# Fitting a minibinder to the helical face of KhpA

A single tyrosine is the only aromatic residue at this site on KhpA, a bacterial RNA-binding protein. Around it lies a largely hydrophobic helical surface with a polar rim. All structures and binding effects described here came from computation rather than measurement.

Target sequence: MVELLSYITVNLVDHPEDVVLDILRQDGRDVYRVKVHPDDLGRIIGKGGQTARALRTVLQAVSARTDQRLGLEIVE

Starting 87-residue minibinder: SEEEEEEEVEELRERGRRMIRMLRRMLGGSSGISRKLRKVFEKVLELLEGPVENIEDEEQLEDVLDGLVFLRDFIRRRRRRRRRRRQ

This is the structural model for those sequences.
């Protein structure tokens, strides 16, 4: 899970050394946090949030969790 | 209407099936991705088959299709980058 998110993120950004990944539990759901260089925010979020939303959907599928919707937060 | 909604969902489902087949072909060809990531993406596509076939809610199925589009664009970007290096 984190390995997949890490690989995708590192390949999307210009500053892979600044990528920090974490998983938190908030309100009974898992939330993945992705910290990237400020110059890379547009690459990770995408037009209209499309990239970030798609990434969350992929993580949801891989987790095999049907009892909760996973969260994904892009932080600076 | 309910019949129109079911037809729209089935159309989205067929798109999902086509996308999964296409992505598997892209991963199986001479792609610019590592063997480890190829295996991860193949697992992701396997896991997305259930949602494509079984989700009845149009909005949720569209979310699954967005995930498939993301994977397609990611793989295409990697393949273009490899071709540019060879050129």
């Amino acid at each position: 899970m984190v390995e997949l998110l890490s690989y995708i993120t590192v390949n999307l950004v210009d500053h892979p050394e600044d990528v920090v990944l974490d998983i938190l539990r908030q309100d009974g759901r898992d939330v993945y946090r992705v910290k990237v260089h400020p110059d890379d925010l547009g690459r990770i979020i995408g037009k209209g949030g499309q990239t970030a939303r798609a990434l969350r959907t992929v993580l949801q599928a891989v987790s095999a969790r049907t009892d909760q919707r996973l969260g994904l937060e892009i932080v600076e | 209407s309910e019949e129109e909604e079911e037809e729209e969902v089935e159309e989205l489902r067929e798109r999902g099936r086509r996308m999964i087949r296409m992505l598997r072909r892209m991963l199986g060809g001479s792609s610019g991705i590592s063997r480890k990531l190829r295996k991860v993406f193949e697992k992701v596509l396997e896991l997305l088959e259930g949602p494509v076939e079984n989700i009845e809610d149009e909005e949720q199925l569209e979310d699954v299709l967005d995930g498939l589009v993301f994977l397609r664009d990611f793989i295409r970007r990697r393949r273009r980058r490899r071709r540019r290096r060879r050129q």

Each round mutated the reference, meaning the best design so far. Mutated positions belong to the binder, and the residues they contact belong to the target.

## The hydrophobic center and its flanks

Round 1 tried Phe70Val in binder helix 3, where the ring had lain against target Ile8, Leu12, Thr51, Ala54 and Leu55. The mutation was expected to reduce affinity. No reliable binding geometry emerged, perhaps because valine alone left a gap.

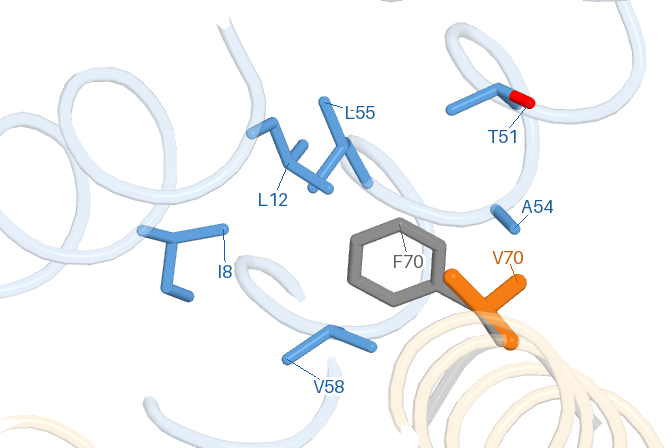
Phe70Val near target Ile8, Leu12 and Leu55, with the old side chain gray, the new one orange and target residues blue. Here and below, any dashes link polar atoms that lie close in one sampled model; the text goes by what most predictions agree on, which may be fewer bonds.

Round 2 combined Lys36His/Val64Ser/Gly67Arg/Arg78Ser. Lys36 had formed a salt bridge with Glu3 and Arg78 a hydrogen bond with Asn11, while Val64 grazed Thr57 and Gly67 grazed Ala54 and Val58. Expected affinity fell. The complex was too uncertain to single out a cause.

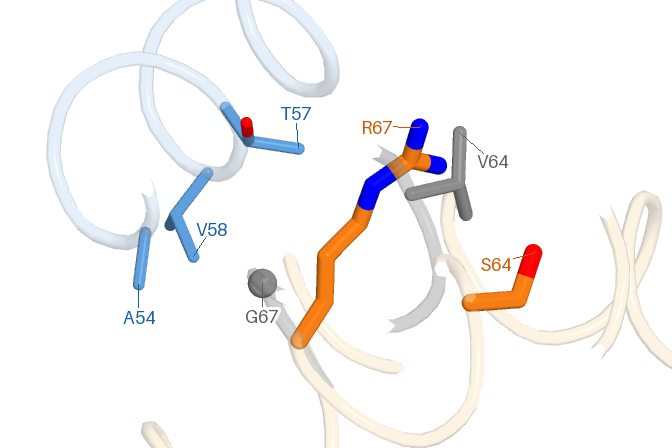
Gly67Arg and Val64Ser beside target Ala54, Thr57 and Val58.

In round 3, Ser34Val/Leu37Ile/Leu47Phe/Val64Asn altered two helix 2 contacts, Leu37 with Tyr7 and Leu47 with Ala61 and Val62. Ser34 and Val64 had only brushed Tyr7 and Thr57, respectively. The set was predicted to reduce affinity and gave no dependable pose to interpret.

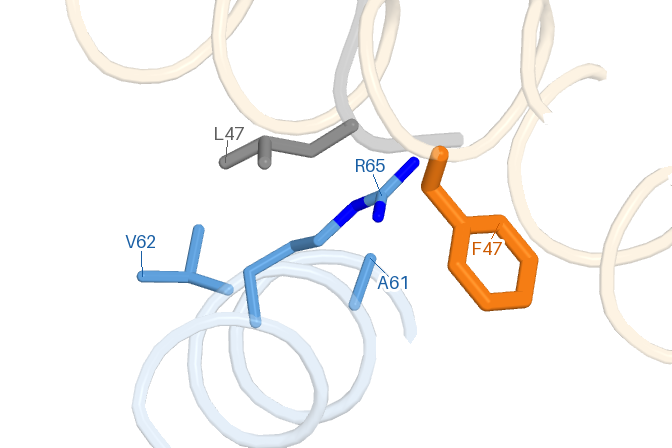
Leu47Phe beside target Ala61, Val62 and Arg65.

Round 4, Glu6Ala, changed a helix 1 residue with no lasting target contact. Expected affinity stayed about level, and the reference was retained. Alanine also sat clear of the interface.

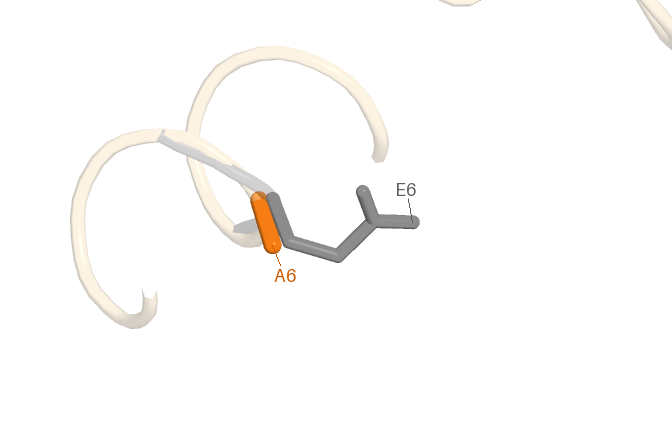
Glu6Ala, with the old binder overlaid on the new pose and no target residue close enough to draw.

Round 5 paired Asp63Phe/Phe70Met, replacing an aspartate at the edge of Arg53 and Thr57 along with the central ring. This was expected to reduce affinity. The pose was unreliable, so neither substitution could be blamed individually.

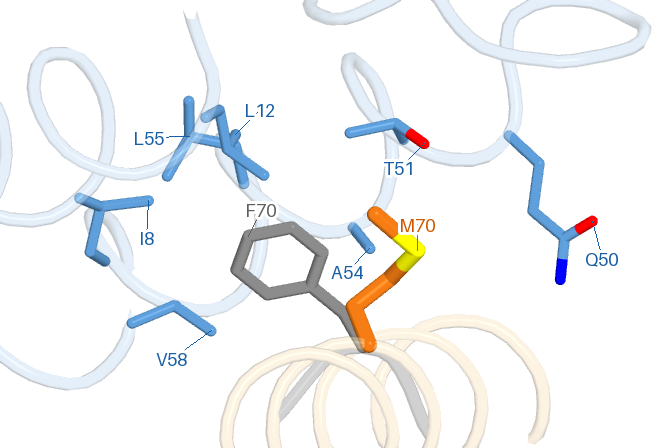
Phe70Met overlaid on the earlier pose, near target Ile8, Leu12 and Leu55.

Round 6 tried Phe70Val/Phe74Ala, removing the central ring and its neighbor a turn away, which had touched Tyr7, Ile8 and Asn11. The pair was expected to enhance affinity greatly and became the reference. Val70 met Leu55, Ala74 met Tyr7 and Ile8, and binder Phe41 gained Tyr7.

Given round 1, Phe74Ala made the difference when valine occupied position 70, though it was never tried alone. Removing both rings may have let the helix settle more comfortably.

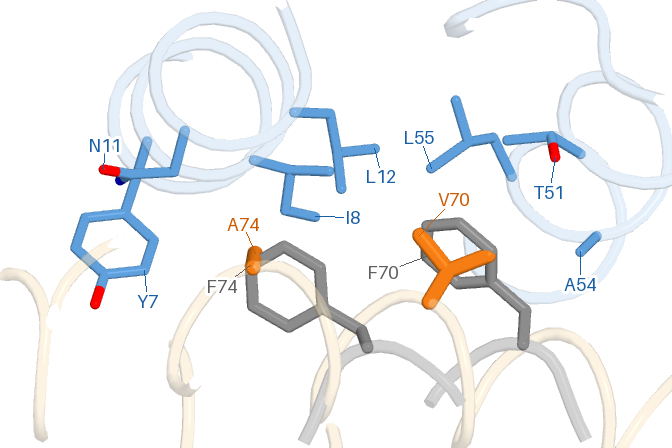
Phe70Val and Phe74Ala facing target Tyr7, Ile8, Leu12 and Leu55.

## Around target Tyr7 and Asn11

Round 7 introduced Asp63Asn/Gly67Ala/Ala74Met/Arg78Ala. Asp63 now had a salt bridge to Arg53, Gly67 skimmed Ala54 and Val58, Ala74 touched Tyr7 and Ile8, and Arg78 touched Tyr7 and Asn11. A large loss of affinity was predicted, with no trustworthy pose. Renewed bulk at 74 or the missing charge at 63 could have contributed.

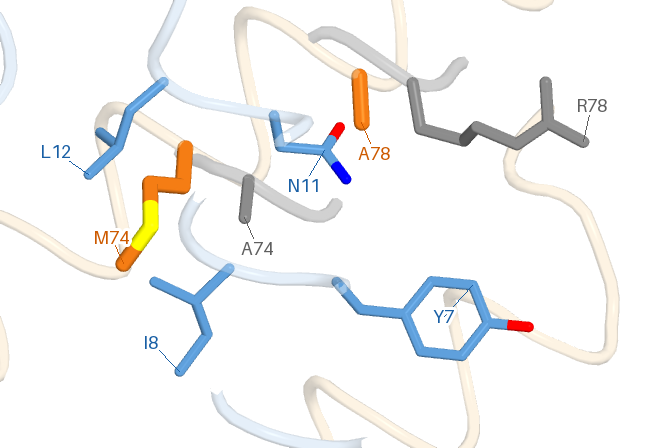
Ala74Met and Arg78Ala near target Tyr7, Ile8 and Asn11.

Round 8, Ala74Arg/Arg78His, revisited the two positions facing Tyr7, Ile8 and Asn11. It was expected to reduce affinity sharply. The pose was again uncertain, but a long, charged side chain plausibly fitted poorly where alanine had met Ile8.

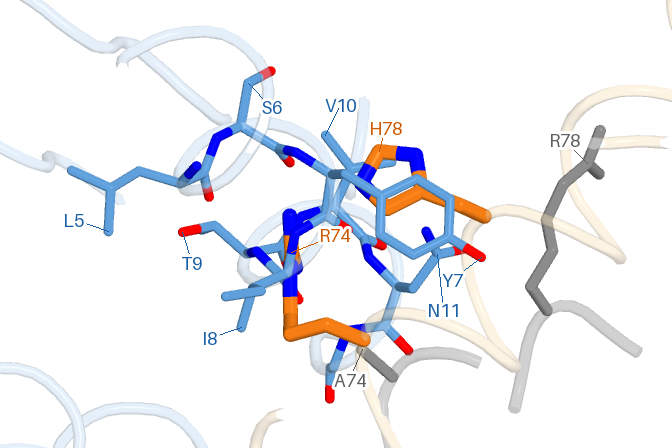
Ala74Arg and Arg78His overlaid on the earlier pose, near target Tyr7, Ile8 and Asn11.

For round 9, the mutations were Val44Phe/Arg77Tyr. Val44 had touched Leu4, while Arg77 hydrogen-bonded to the Asn11 and Leu12 backbone and paired with Asp14. Predicted affinity dropped steeply. Phe44 reached Met1, Leu4, Val58 and Val62, and Tyr77 hydrogen-bonded to Asp14. The wider hydrophobic contact may not have repaid the lost salt bridge and backbone bonds.

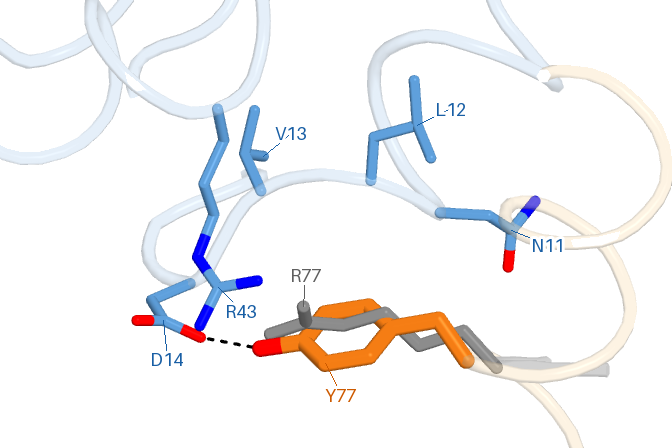
Arg77Tyr beside target Asn11, Leu12 and Asp14.

Round 10 tested Val9Ala/Leu37Ile. Val9 lay away from the target, whereas Leu37 touched Glu3, Leu4 and Tyr7. The pair was expected to reduce affinity. Ile37 kept only Tyr7, the binder shifted, and its Asp63 lost the bridge to Arg53. Either mutation could have prompted the shift.

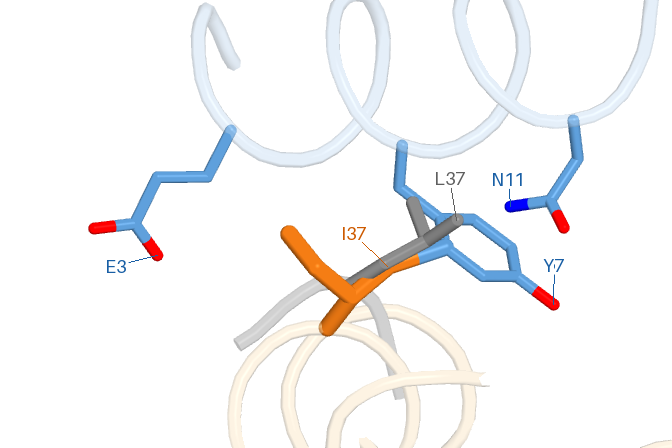
Leu37Ile near target Glu3 and Tyr7, with the old binder overlaid on the new pose.

Round 11 brought Val40Arg/Val44Ala/Asp73Glu/Ala74Pro. Both valines had faced Leu4, Val40 only marginally; Asp73 brushed Leu12, and Ala74 touched Tyr7 and Ile8. Modelled affinity fell a long way, and no clear pose remained. Proline, which cannot donate a backbone hydrogen bond, may have distorted helix 3.

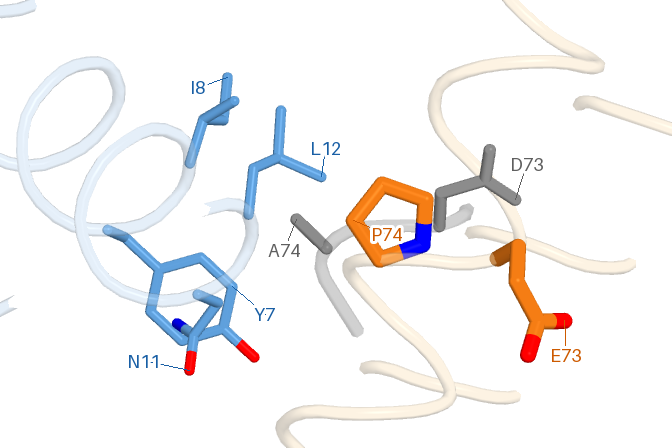
Ala74Pro and Asp73Glu overlaid on the earlier pose, near target Tyr7, Ile8 and Leu12.

## The polar rim and nearby helix contacts

Round 12 made Asp66Glu, lengthening a side chain that hydrogen-bonded to Gln50. That was expected to reduce affinity. Glu66 found no stable partner, the pose moved, and binder Arg77 lost Leu12. One extra methylene apparently overshot a short-range interaction.

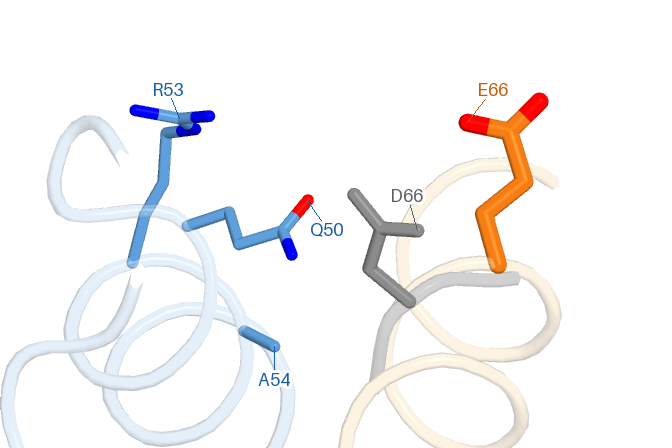
Asp66Glu near target Gln50, Arg53 and Ala54.

In round 13, Arg78Ala shortened a residue resting against Tyr7 and Asn11. It was expected to enhance affinity and joined the reference. Alanine kept both contacts, suggesting that the long, charged side chain was unnecessary. The same mutation had been part of round 7, showing how a combination can hide a useful change.

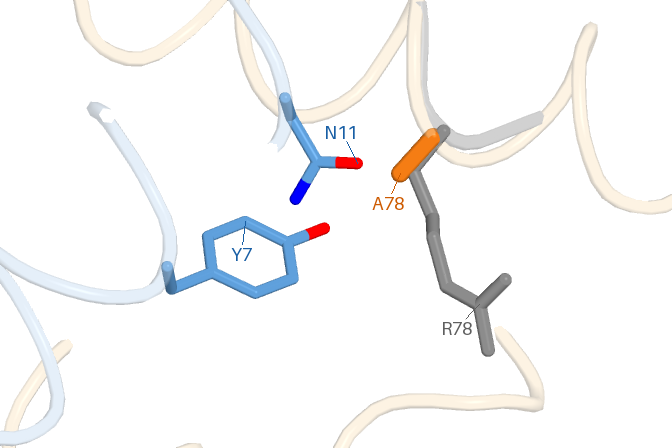
Arg78Ala beside target Tyr7 and Asn11.

Round 14 tried Leu37Tyr/Ala78Gly, at positions touching Glu3, Leu4 and Tyr7, and Tyr7 and Asn11, respectively. Predicted affinity declined. Tyr37 missed Leu4, Gly78 scarcely reached its partners, and binder Lys36 lost its bridge to Glu3. Glycine may also have loosened the helix.

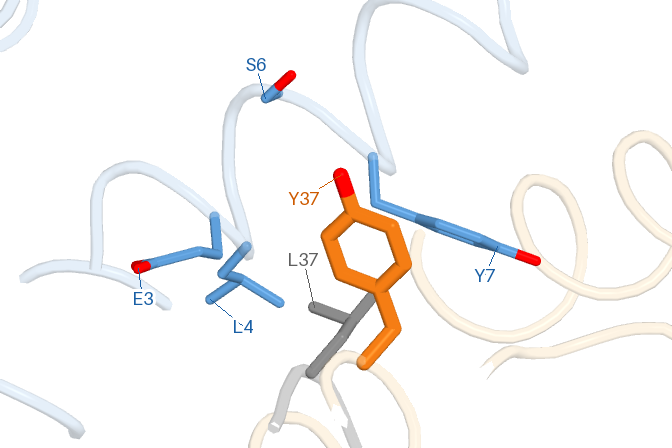
Leu37Tyr near target Glu3, Leu4 and Tyr7.

Round 15 combined Lys43Phe/Asp66Asn/Gly67Ala/Asp73Arg. Lys43 had no steady partner, Asp66 bonded to Gln50, Gly67 skimmed Ala54 and Val58, and Asp73 skimmed Leu12. Together they were expected to enhance affinity, and all four were carried forward.

Phe43 lay against Arg65, Asn66 bonded to the Gln50 backbone, Ala67 met Ala54 and Thr57, and Arg73 met Leu12. Fuller packing probably helped, although no single mutation could be credited.

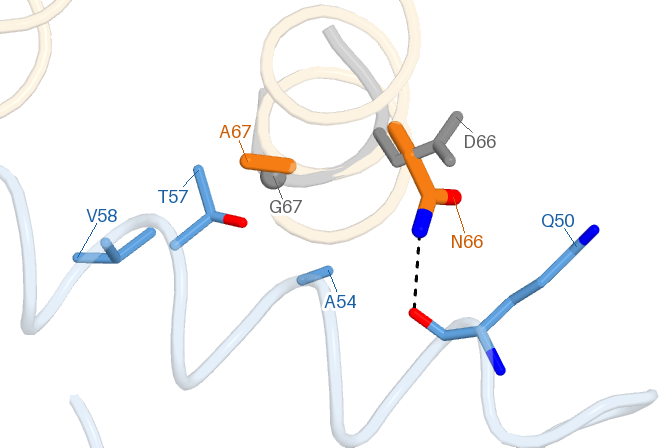
Asp66Asn and Gly67Ala facing target Gln50, Ala54 and Thr57.

## The surface from target Leu4 to Val58

Round 16 tested Val44Tyr/Arg77Tyr. Val44 now touched Val58, and Arg77 held the Asn11 backbone and Asp14. The pair was expected to reduce affinity severely. Tyr44 bonded to the Leu4 and Leu5 backbone and Tyr77 to that of Val13, but binder Leu37 lost Glu3 and Leu4. As in round 9, crowding at 44 and the missing salt bridge were both plausible causes.

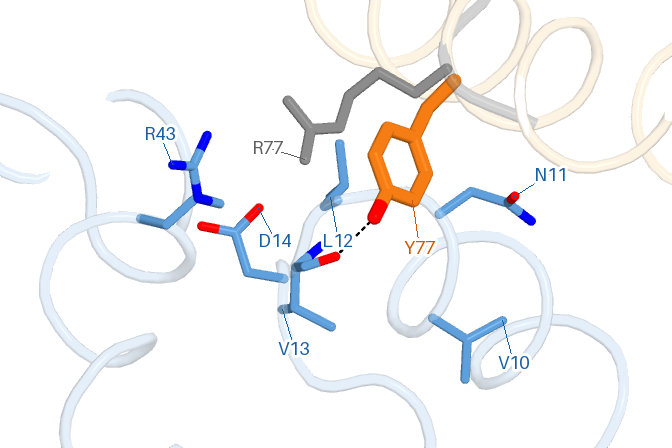
Arg77Tyr beside target Asn11, Val13 and Asp14.

Round 17 applied Asp63Pro/Asn66Asp/Ala74Arg/Ile75Ala. The original residues had, in order, bridged to Arg53, bonded to Gln50, touched Ile8 and grazed Tyr7. Expected affinity was far lower. The binder shifted, Pro63 and Asp66 lost those polar links, and Arg74 made only glancing contacts. Ala75 reached Asn11, but the helix seemed to have lost its seating.

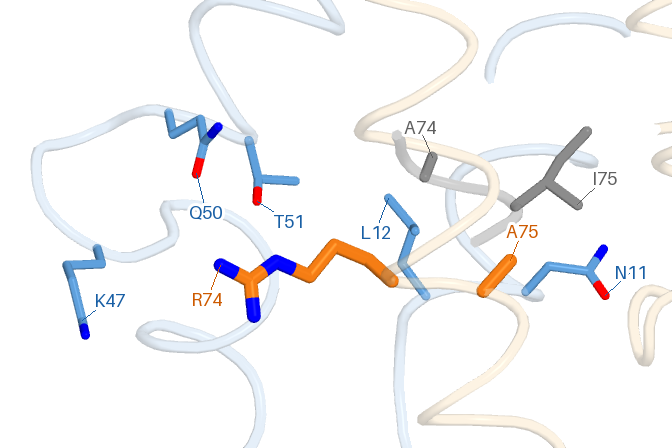
Ala74Arg and Ile75Ala near target Asn11, Leu12 and Gln50, with the old binder overlaid on the new pose.

Round 18 was Val44Tyr/Leu48Ala/Val64Phe/Ile75Val. Val44 touched Val58, while the others only brushed Ala61, Thr57 and Tyr7, respectively. These mutations were expected to reduce affinity. Tyr44 added Leu4 as binder Leu37 lost it, Ala48 lost contact, and Phe64 and Val75 stayed peripheral. The ring at 44 may simply have displaced existing packing.

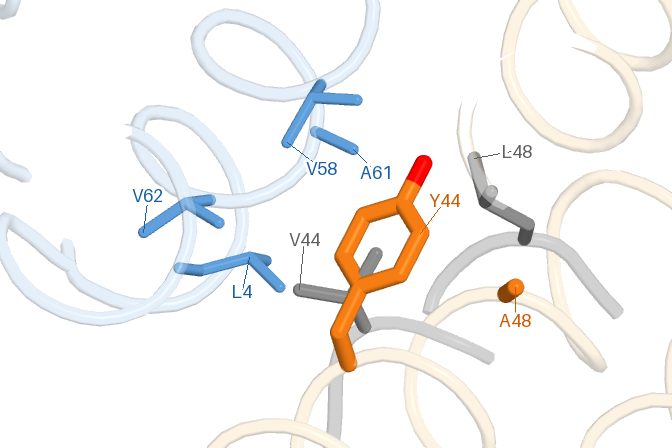
Val44Tyr and Leu48Ala near target Leu4, Val58 and Ala61.

Round 19 paired Leu37Ile/Val40Asp. Leu37 had touched Glu3, Leu4 and Tyr7, and Val40 had touched Leu4. The pair was expected to enhance affinity and became the reference. Ile37 retained Glu3 and Tyr7, while Asp40 met Leu4 but sat near the like-charged Glu3. These contacts did not explain the gain, and Leu37Ile had also appeared in the less favorable rounds 3 and 10.

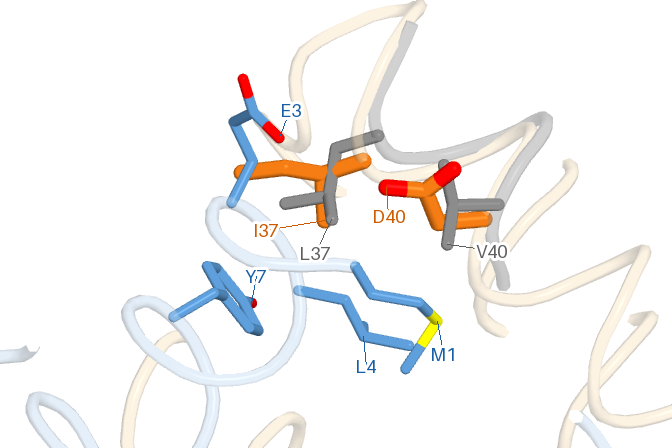
Leu37Ile and Val40Asp near target Glu3, Leu4 and Tyr7.

## The whole interface

The round 19 design was the best overall, with a confidently modelled interface and a predicted affinity far above the starting design's. It carried the mutations from rounds 6, 13, 15 and 19.

Final sequence: SEEEEEEEVEELRERGRRMIRMLRRMLGGSSGISRKIRKDFEFVLELLEGPVENIEDEEQLEDVLNALVVLRRAIRRARRRRRRRRQ

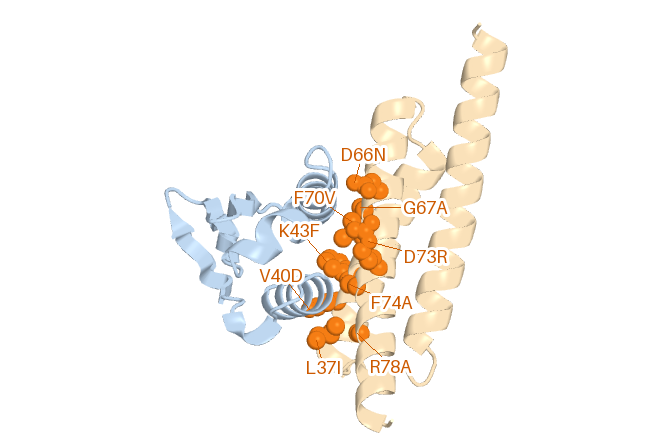
The final complex, with the target pale blue, the binder pale orange and side chains differing from the start as orange spheres.

The predictions favored compact side chains along binder helix 3: alanine at 67 against target Ala54 and Thr57, valine at 70 together with alanine at 74 over the hydrophobic center, and alanine at 78 beside target Asn11. On helix 2, binder Ile37 and Phe41 covered target Tyr7, while binder Phe43, Val44 and Leu47 covered target Val58, Ala61, Val62 and Arg65.

At the rim, the favored pattern paired binder Asp63 with target Arg53, a short polar residue at 66 with target Gln50, and binder Arg77 with target Asp14 and the nearby backbone.

The predictions argued against glutamate at 66 and against valine at 70 while Phe74 remained. Long side chains or proline at 74, aromatics at 44 and tyrosine at 77 also fared poorly, though they were only introduced in combinations.